Student: The target is the bacterial rRNA maturation RNase YbeY, with this sequence: MLNIVSSSRYKINRKLVKTVFSEVLTGYGIPDNAIFNLIFVGKKKMKDISAKYKKENVALPVLSFAYNDRMKNPDSESPFGEIFICYPQAVLLAAERQKKVDIIMTQLIKHGIENILK

The starting binder is a nanobody: EVQLVESGGGLVQAGGSLRLFCAASGFTFSNYWMAWLRQAPGKRREWVAMINSSGRIYFADSVKDRFTISRDNAKNTVSLQMNSLKPEDTAIYFCAALPADSGGFILSDWHWGQGTQVTVSS

Predicted structure:
Amino acid sequence: MLNIVSSSRYKINRKLVKTVFSEVLTGYGIPDNAIFNLIFVGKKKMKDISAKYKKENVALPVLSFAYNDRMKNPDSESPFGEIFICYPQAVLLAAERQKKVDIIMTQLIKHGIENILK
Amino acid sequence: EVQLVESGGGLVQAGGSLRLFCAASGFTFSNYWMAWLRQAPGKRREWVAMINSSGRIYFADSVKDRFTISRDNAKNTVSLQMNSLKPEDTAIYFCAALPADSGGFILSDWHWGQGTQVTVSS
Repeated sequence: MLNIVSSSRYKINRKLVKTVFSEVLTGYGIPDNAIFNLIFVGKKKMKDISAKYKKENVALPVLSFAYNDRMKNPDSESPFGEIFICYPQAVLLAAERQKKVDIIMTQLIKHGIENILK
Repeated sequence: EVQLVESGGGLVQAGGSLRLFCAASGFTFSNYWMAWLRQAPGKRREWVAMINSSGRIYFADSVKDRFTISRDNAKNTVSLQMNSLKPEDTAIYFCAALPADSGGFILSDWHWGQGTQVTVSS
């Protein structure tokens, strides 16, 4: 289960995002009751997160965090993991690569989920 | 010491409304992100809504257009207006707080209240 948290200012293709999430989880054999938080943030907050956890002085486009119990009990109190997407950085990356934002978004989300599962 | 006390929970019929309150103390309230999370029986804790120190609002998709979060920096309170309630909204609702200048943001970085029960009957 994907819990999407976002500001109303960001345009997110939720159907596509949920499809990508389901496909990745099925490929890893993870129960569909496993909870993932997908949180969209702005540039300033993502820079703060990147600095604290990755020692990077820039807003990274995606960061993901696995909780300690993710493989023990998918019904535990904690989510399986959290994925942070910097929405402005995803838009910039799409422009740089001359691709639709939805395409870049799915690539970033897939990367974030796989980092939690590996 | 950060203290968060939730109130306003109770029993309500489906389609009804309820307003939750969180009283905060022990910190400079205006410099904190405030949030609501919930935990249904047998399920994991999930984000419901967040409001940052500048008043920017974030919602989980499941509650968007039904719930409204607001803060009152003069009273050190955050509230959650819940409309069009569904049985699926039945949960313990937790208030949470995080310093705005913190580099942390993952679920375990936040301070948590004790929770208030919301029960939505069909």

Where do they meet?

Tutor: The site spans target strands carrying I4, V5, S6, F65, E82 and F84, a helical stretch from K45 to Y53, and loop residues such as R9, Y67 and E77. The binder's CDR2 lies along target S6 to R9, CDR3 reaches the helix and nearby aromatic rings, and the framework also makes contact. Numbering is sequential along each chain, with no antibody scheme. All structures and binding effects here are computed, not measured.

Student: What do R56E and F105E do to the starting binder?

Tutor: Together they are predicted to diminish binding greatly. Binder R56 starts beside the like-charged target R9, while binder F105 rests against target K45, I49 and F84. The variant cannot be placed reliably, but a carboxylate in that largely nonpolar patch plausibly costs more than any relief of repulsion. The start remains the parent, meaning the best design so far, on which each round builds.

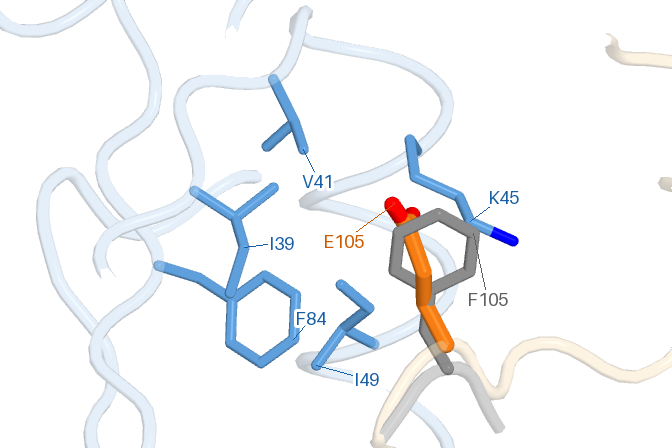
Binder F105E near target K45, I49 and F84, with the old side chain gray, the new one orange and target residues blue. These views use one predicted model apiece and draw its polar contacts as dashes; the text follows the consensus of the predictions, so the two can differ.

Student: What about M50W with L107V?

Tutor: That pair comes out far behind in the prediction. In the parent, M50 grazes target V5, and L107 lies against target Y67 and P79 while its backbone hydrogen-bonds to target Y67 and E82. Tryptophan may crowd the interface, or branched valine may disturb the loop, but there is no dependable structure to check.

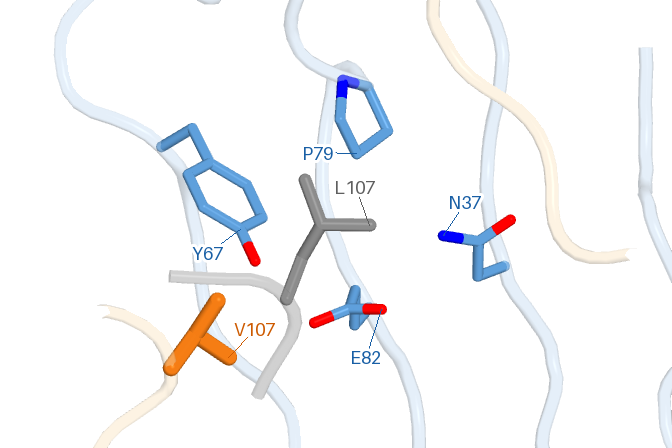
Binder L107V, overlaid on the parent's pose, near target N37, Y67, P79 and E82.

Student: And F59P with G103E?

Tutor: The variant is much less likely to bind, by the model, and its placement is uncertain. Binder F59 shares a backbone hydrogen bond with target S6, a pairing that proline, lacking an amide hydrogen, could disrupt. Binder G103 skims target D48, I49, K52 and Y53, where glutamate may not fit.

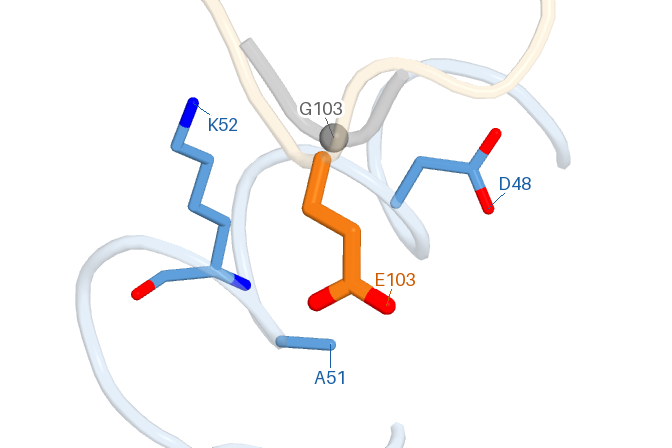
Binder G103E, overlaid on the parent's pose, beside target D48, A51 and K52.

Student: How do G104R and S108A fare?

Tutor: Predicted affinity is far lower. Binder G104 lightly contacts target K45, K52 and Y53, and binder S108 brushes target Y67. No clear binding mode emerges. A long cation near two lysines is a reasonable suspect, though the substitutions are not separated.

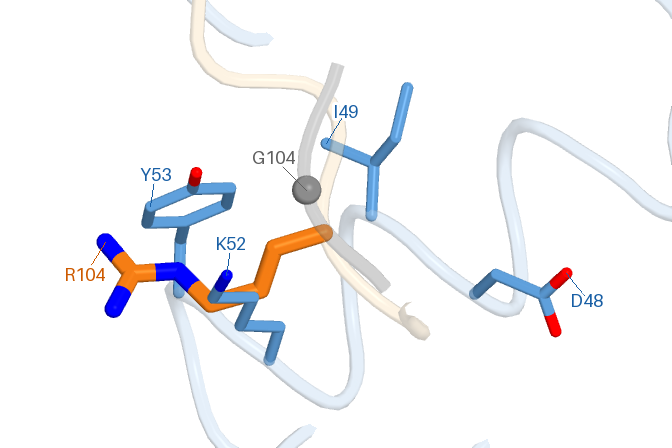
Binder G104R, overlaid on the parent's pose, near target D48, I49, K52 and Y53.

Student: What happens with F59Y and L107R?

Tutor: They make a much poorer predicted binder, with no trustworthy arrangement on the target. Tyrosine could in principle keep the backbone bond to target S6. Arginine brings length and charge where leucine meets target Y67 and P79, and may fit badly despite the acidic residues nearby.

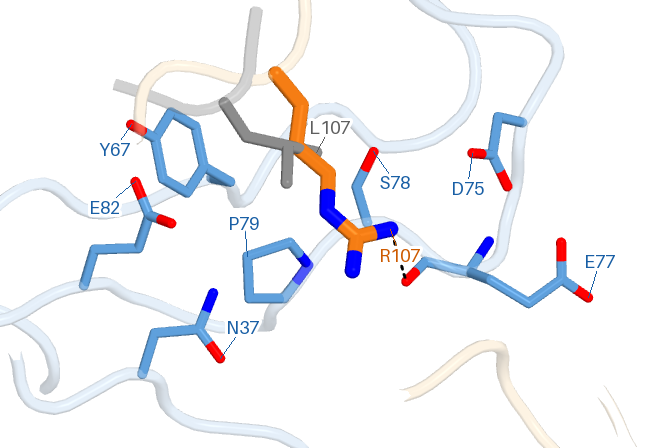
Binder L107R among target Y67, E77, P79 and E82.

Student: And F59V with L107Y, at the same positions?

Tutor: This pair also falls far behind in the prediction. Its contacts are unresolved. Tyrosine may be too bulky for leucine's place beside target Y67 and P79, or valine may alter how the binder supports the segment paired with target S6.

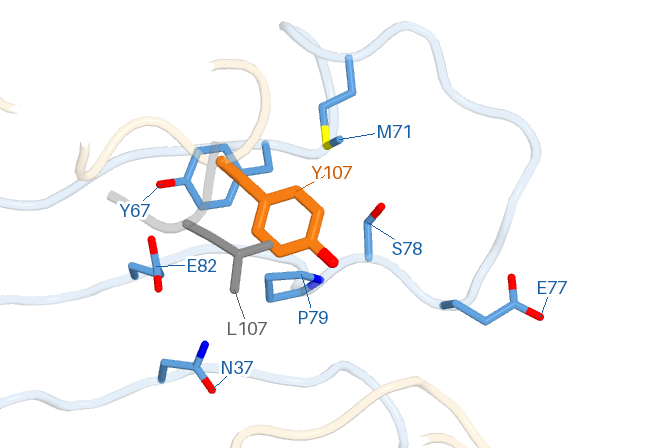
Binder L107Y among target N37, Y67, P79 and E82.

Student: What do S53P and S108D do?

Tutor: They are predicted to boost binding, and both enter the parent. Binder D108 sits against target Y67 more fully than serine does. Elsewhere, binder R45 gains a salt bridge to target E77, while binder L107 loses its packing against target Y67. Binder position 53 has no consistent target contact either way, though proline might stiffen CDR2. Neither substitution can take sole credit.

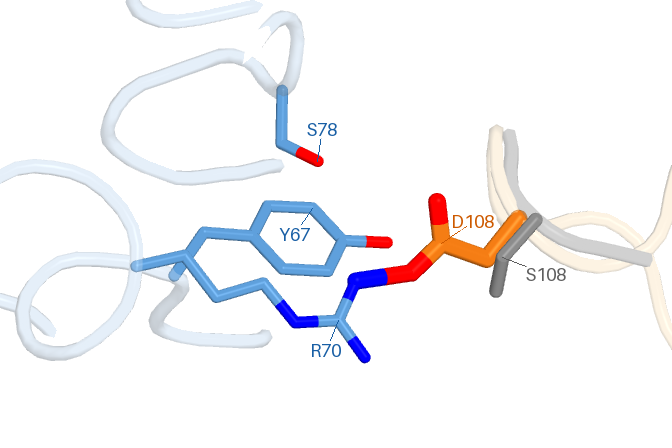
Binder S108D near target Y67, R70 and S78.

Student: What about I106R with D108S?

Tutor: Predicted affinity drops sharply. The parent's I106 nestles among target Y53, F65 and F84, an aromatic patch that probably suits a compact hydrocarbon better than arginine. Reverting binder D108 may also weaken contact with target Y67. The variant has no reliable pose, and the parent keeps I106 and D108.

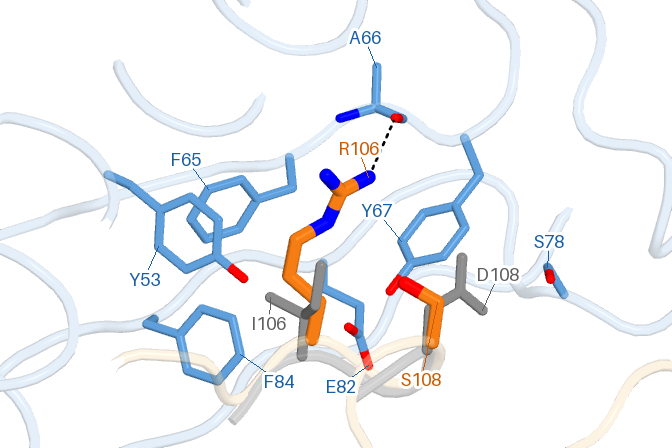
Binder I106R and D108S near target Y53, F65, Y67 and F84.

Student: How does R56E fare alone?

Tutor: It comes out ahead in the prediction and is carried forward. Where arginine puts a positive charge beside target R9, glutamate forms a salt bridge with it and a hydrogen bond to target S7. Turning repulsion into attraction is the likely benefit. This also points to F105E as the trouble in the first round, although the parent differs.

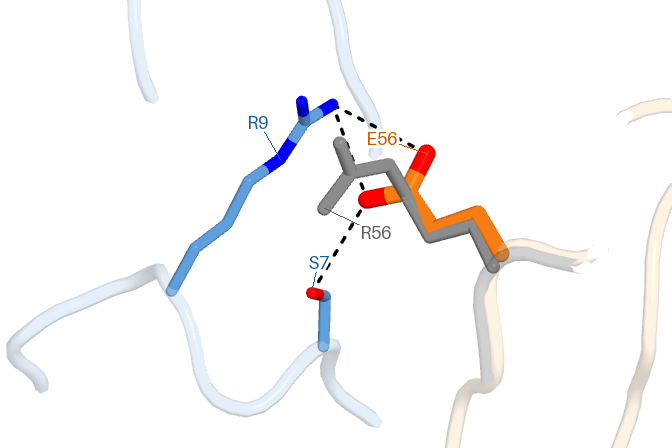
Binder R56E beside target S7 and R9.

Student: And I57Q with F105I?

Tutor: By the model, this variant is far less likely to bind, and it has no settled position. Binder I57 only skirts target S6, S7 and S8, whereas binder F105 presses against target K45, I49 and F84. Isoleucine is still hydrophobic, so the ring's size and shape may matter, though I57Q could contribute.

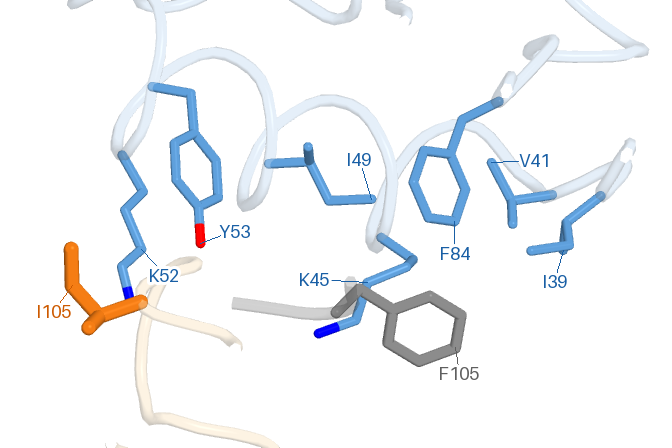
Binder F105I, overlaid on the parent's pose, near target K45, I49 and F84.

Student: What comes of I57T with L98Q?

Tutor: The result is a better predicted binder and becomes the parent. Binder T57 just grazes target S7, and position 98 has no lasting target contact before or after, so local contacts do not explain the gain. Elsewhere, binder A100 gains a backbone hydrogen bond to target K45 and binder I106 meets target Y67, while framework Q39 and R44 lose some contacts. CDR3 may be settling differently.

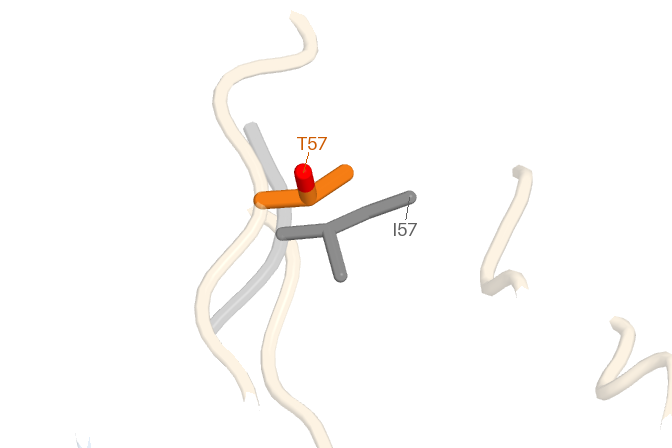
Binder I57T, with no target residue close enough to draw.

Student: How about F59L with G103N?

Tutor: Binding is predicted to diminish greatly. Binder L59 keeps the backbone bond to target S6, and binder N103 now presses on target D48 and K52. The framework even gains contacts, including hydrogen bonds to target N3 and E77. Those contacts do not account for the loss, but the loop may need glycine's small size or backbone freedom.

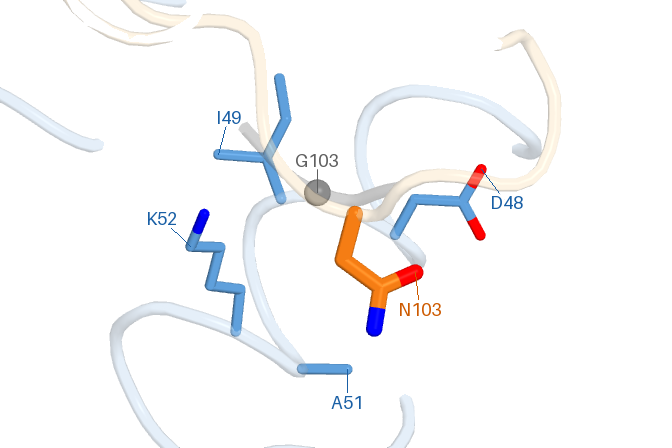
Binder G103N beside target D48, I49, A51 and K52.

Student: What do E56W and F59Q give?

Tutor: A far poorer predicted binder, without a dependable pose. Tryptophan cannot replace binder E56's salt bridge to target R9. The parent's F59 bonds to target S6 through its backbone, so glutamine's share of the loss is unclear.

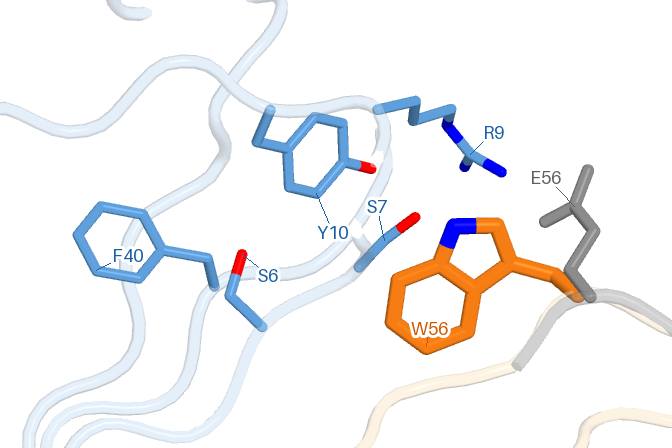
Binder E56W, overlaid on the parent's pose, near target S7, R9 and Y10.

Student: And G103S by itself?

Tutor: Predicted affinity is much lower. Serine makes fuller contact with target D48 and K52, and binder D109 gains a salt bridge to target K52, but binder A100 loses its backbone bond to target K45. Even a small side chain seems to upset the loop's fit along the helix, consistent with the glutamate and asparagine variants. Added contacts need not mean a better design.

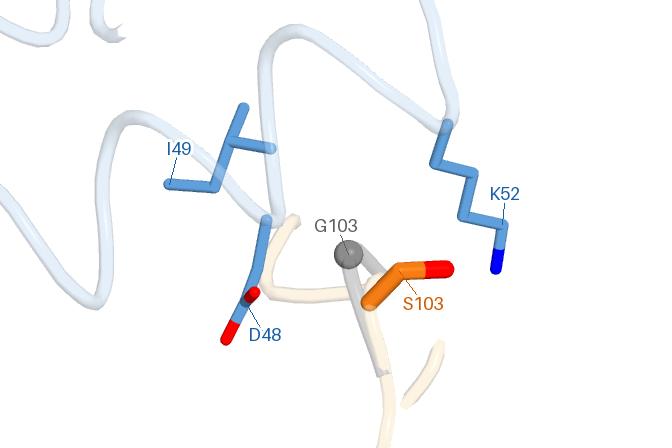
Binder G103S beside target D48, I49 and K52.

Student: What does L107T do?

Tutor: It comes out behind in the prediction, though less severely. The parent's L107 backbone hydrogen-bonds to target Y67 and E82, while threonine merely brushes Y67. Binder D108 also loses its packing against target Y67, and binder W47 against target N37. Branching next to the backbone may shift the loop, suggesting that leucine helps position those bonds.

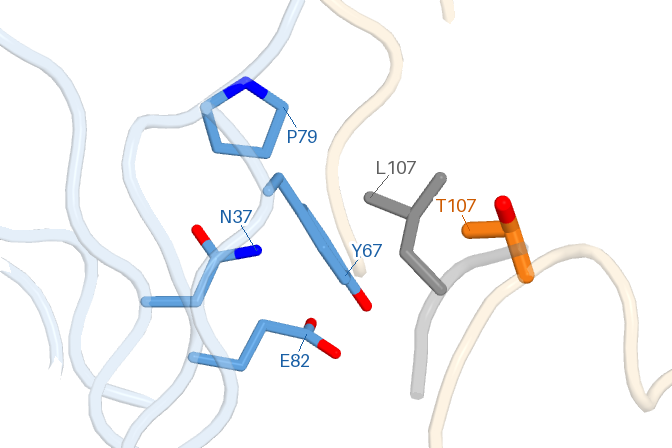
Binder L107T near target N37, Y67, P79 and E82.

Student: What about D101R?

Tutor: The model makes it much less likely to bind. Binder D101 has only glancing contact with target D48, and the variant cannot be placed with confidence. Arginine might seem a good partner for that acid, but target K45 and K52 are also close, so repulsion or bulk may dominate.

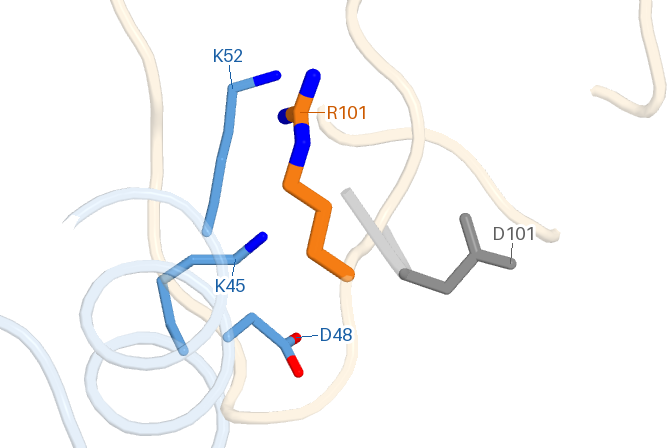
Binder D101R, overlaid on the parent's pose, near target K45, D48 and K52.

Student: And Y58D?

Tutor: It is predicted to diminish binding sharply. Binder Y58 lies against target S6 and S7 and hydrogen-bonds to target R9. No convincing complex emerges with aspartate, which probably cannot cover that surface or match tyrosine's reach, even though its charge complements the arginine.

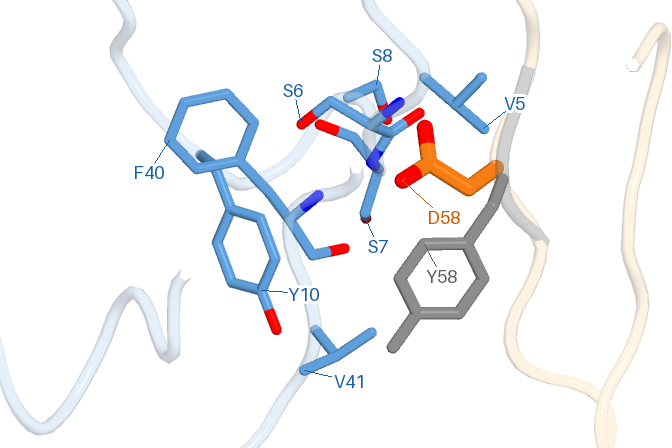
Binder Y58D, overlaid on the parent's pose, near target V5, S6, S7 and Y10.

Student: Which design is best overall?

Tutor: The one carrying S53P, R56E, I57T, L98Q and S108D. It comes out far ahead of the start in the prediction, with a confidently modelled interface.

Its sequence is: EVQLVESGGGLVQAGGSLRLFCAASGFTFSNYWMAWLRQAPGKRREWVAMINPSGETYFADSVKDRFTISRDNAKNTVSLQMNSLKPEDTAIYFCAAQPADSGGFILDDWHWGQGTQVTVSS

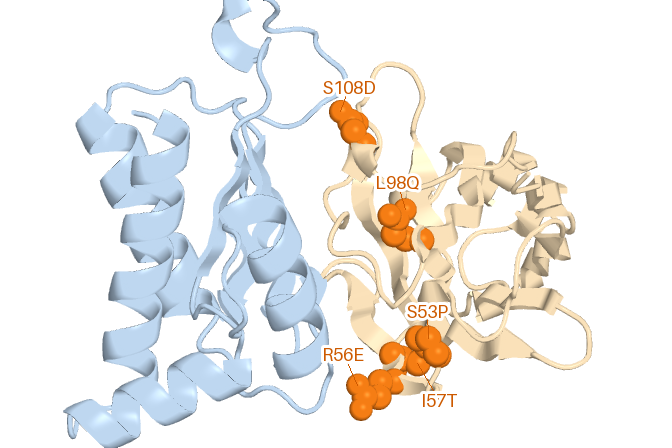
The whole final complex, with the target pale blue, the binder pale orange and side chains that differ from the start as orange spheres.

Student: So what does this target want from a binder?

Tutor: The predictions favor a hydrophobic center in CDR3, with aromatic F105 against target K45, I49 and F84, and aliphatic I106 against target F65, Y67 and F84. They favor glycine at binder 103 beside the helix, and leucine at 107, whose backbone bonds to target Y67 and E82. Binder D108 fits beside target Y67, though its benefit is seen only together with P53.

In CDR2, they favor an acid at 56 facing target R9, tyrosine at 58, and backbone pairing between 59 and target S6. Binder W47 and D61, never varied, add contacts with target E82 and R14 respectively.

The clearest things to avoid, by the predictions, are a side chain at binder 103, arginine at 56 or 101, aspartate at 58 and threonine at 107. Paired substitutions also warn, less directly, against charge at 105 or 106, bulk at 104, and replacing F59.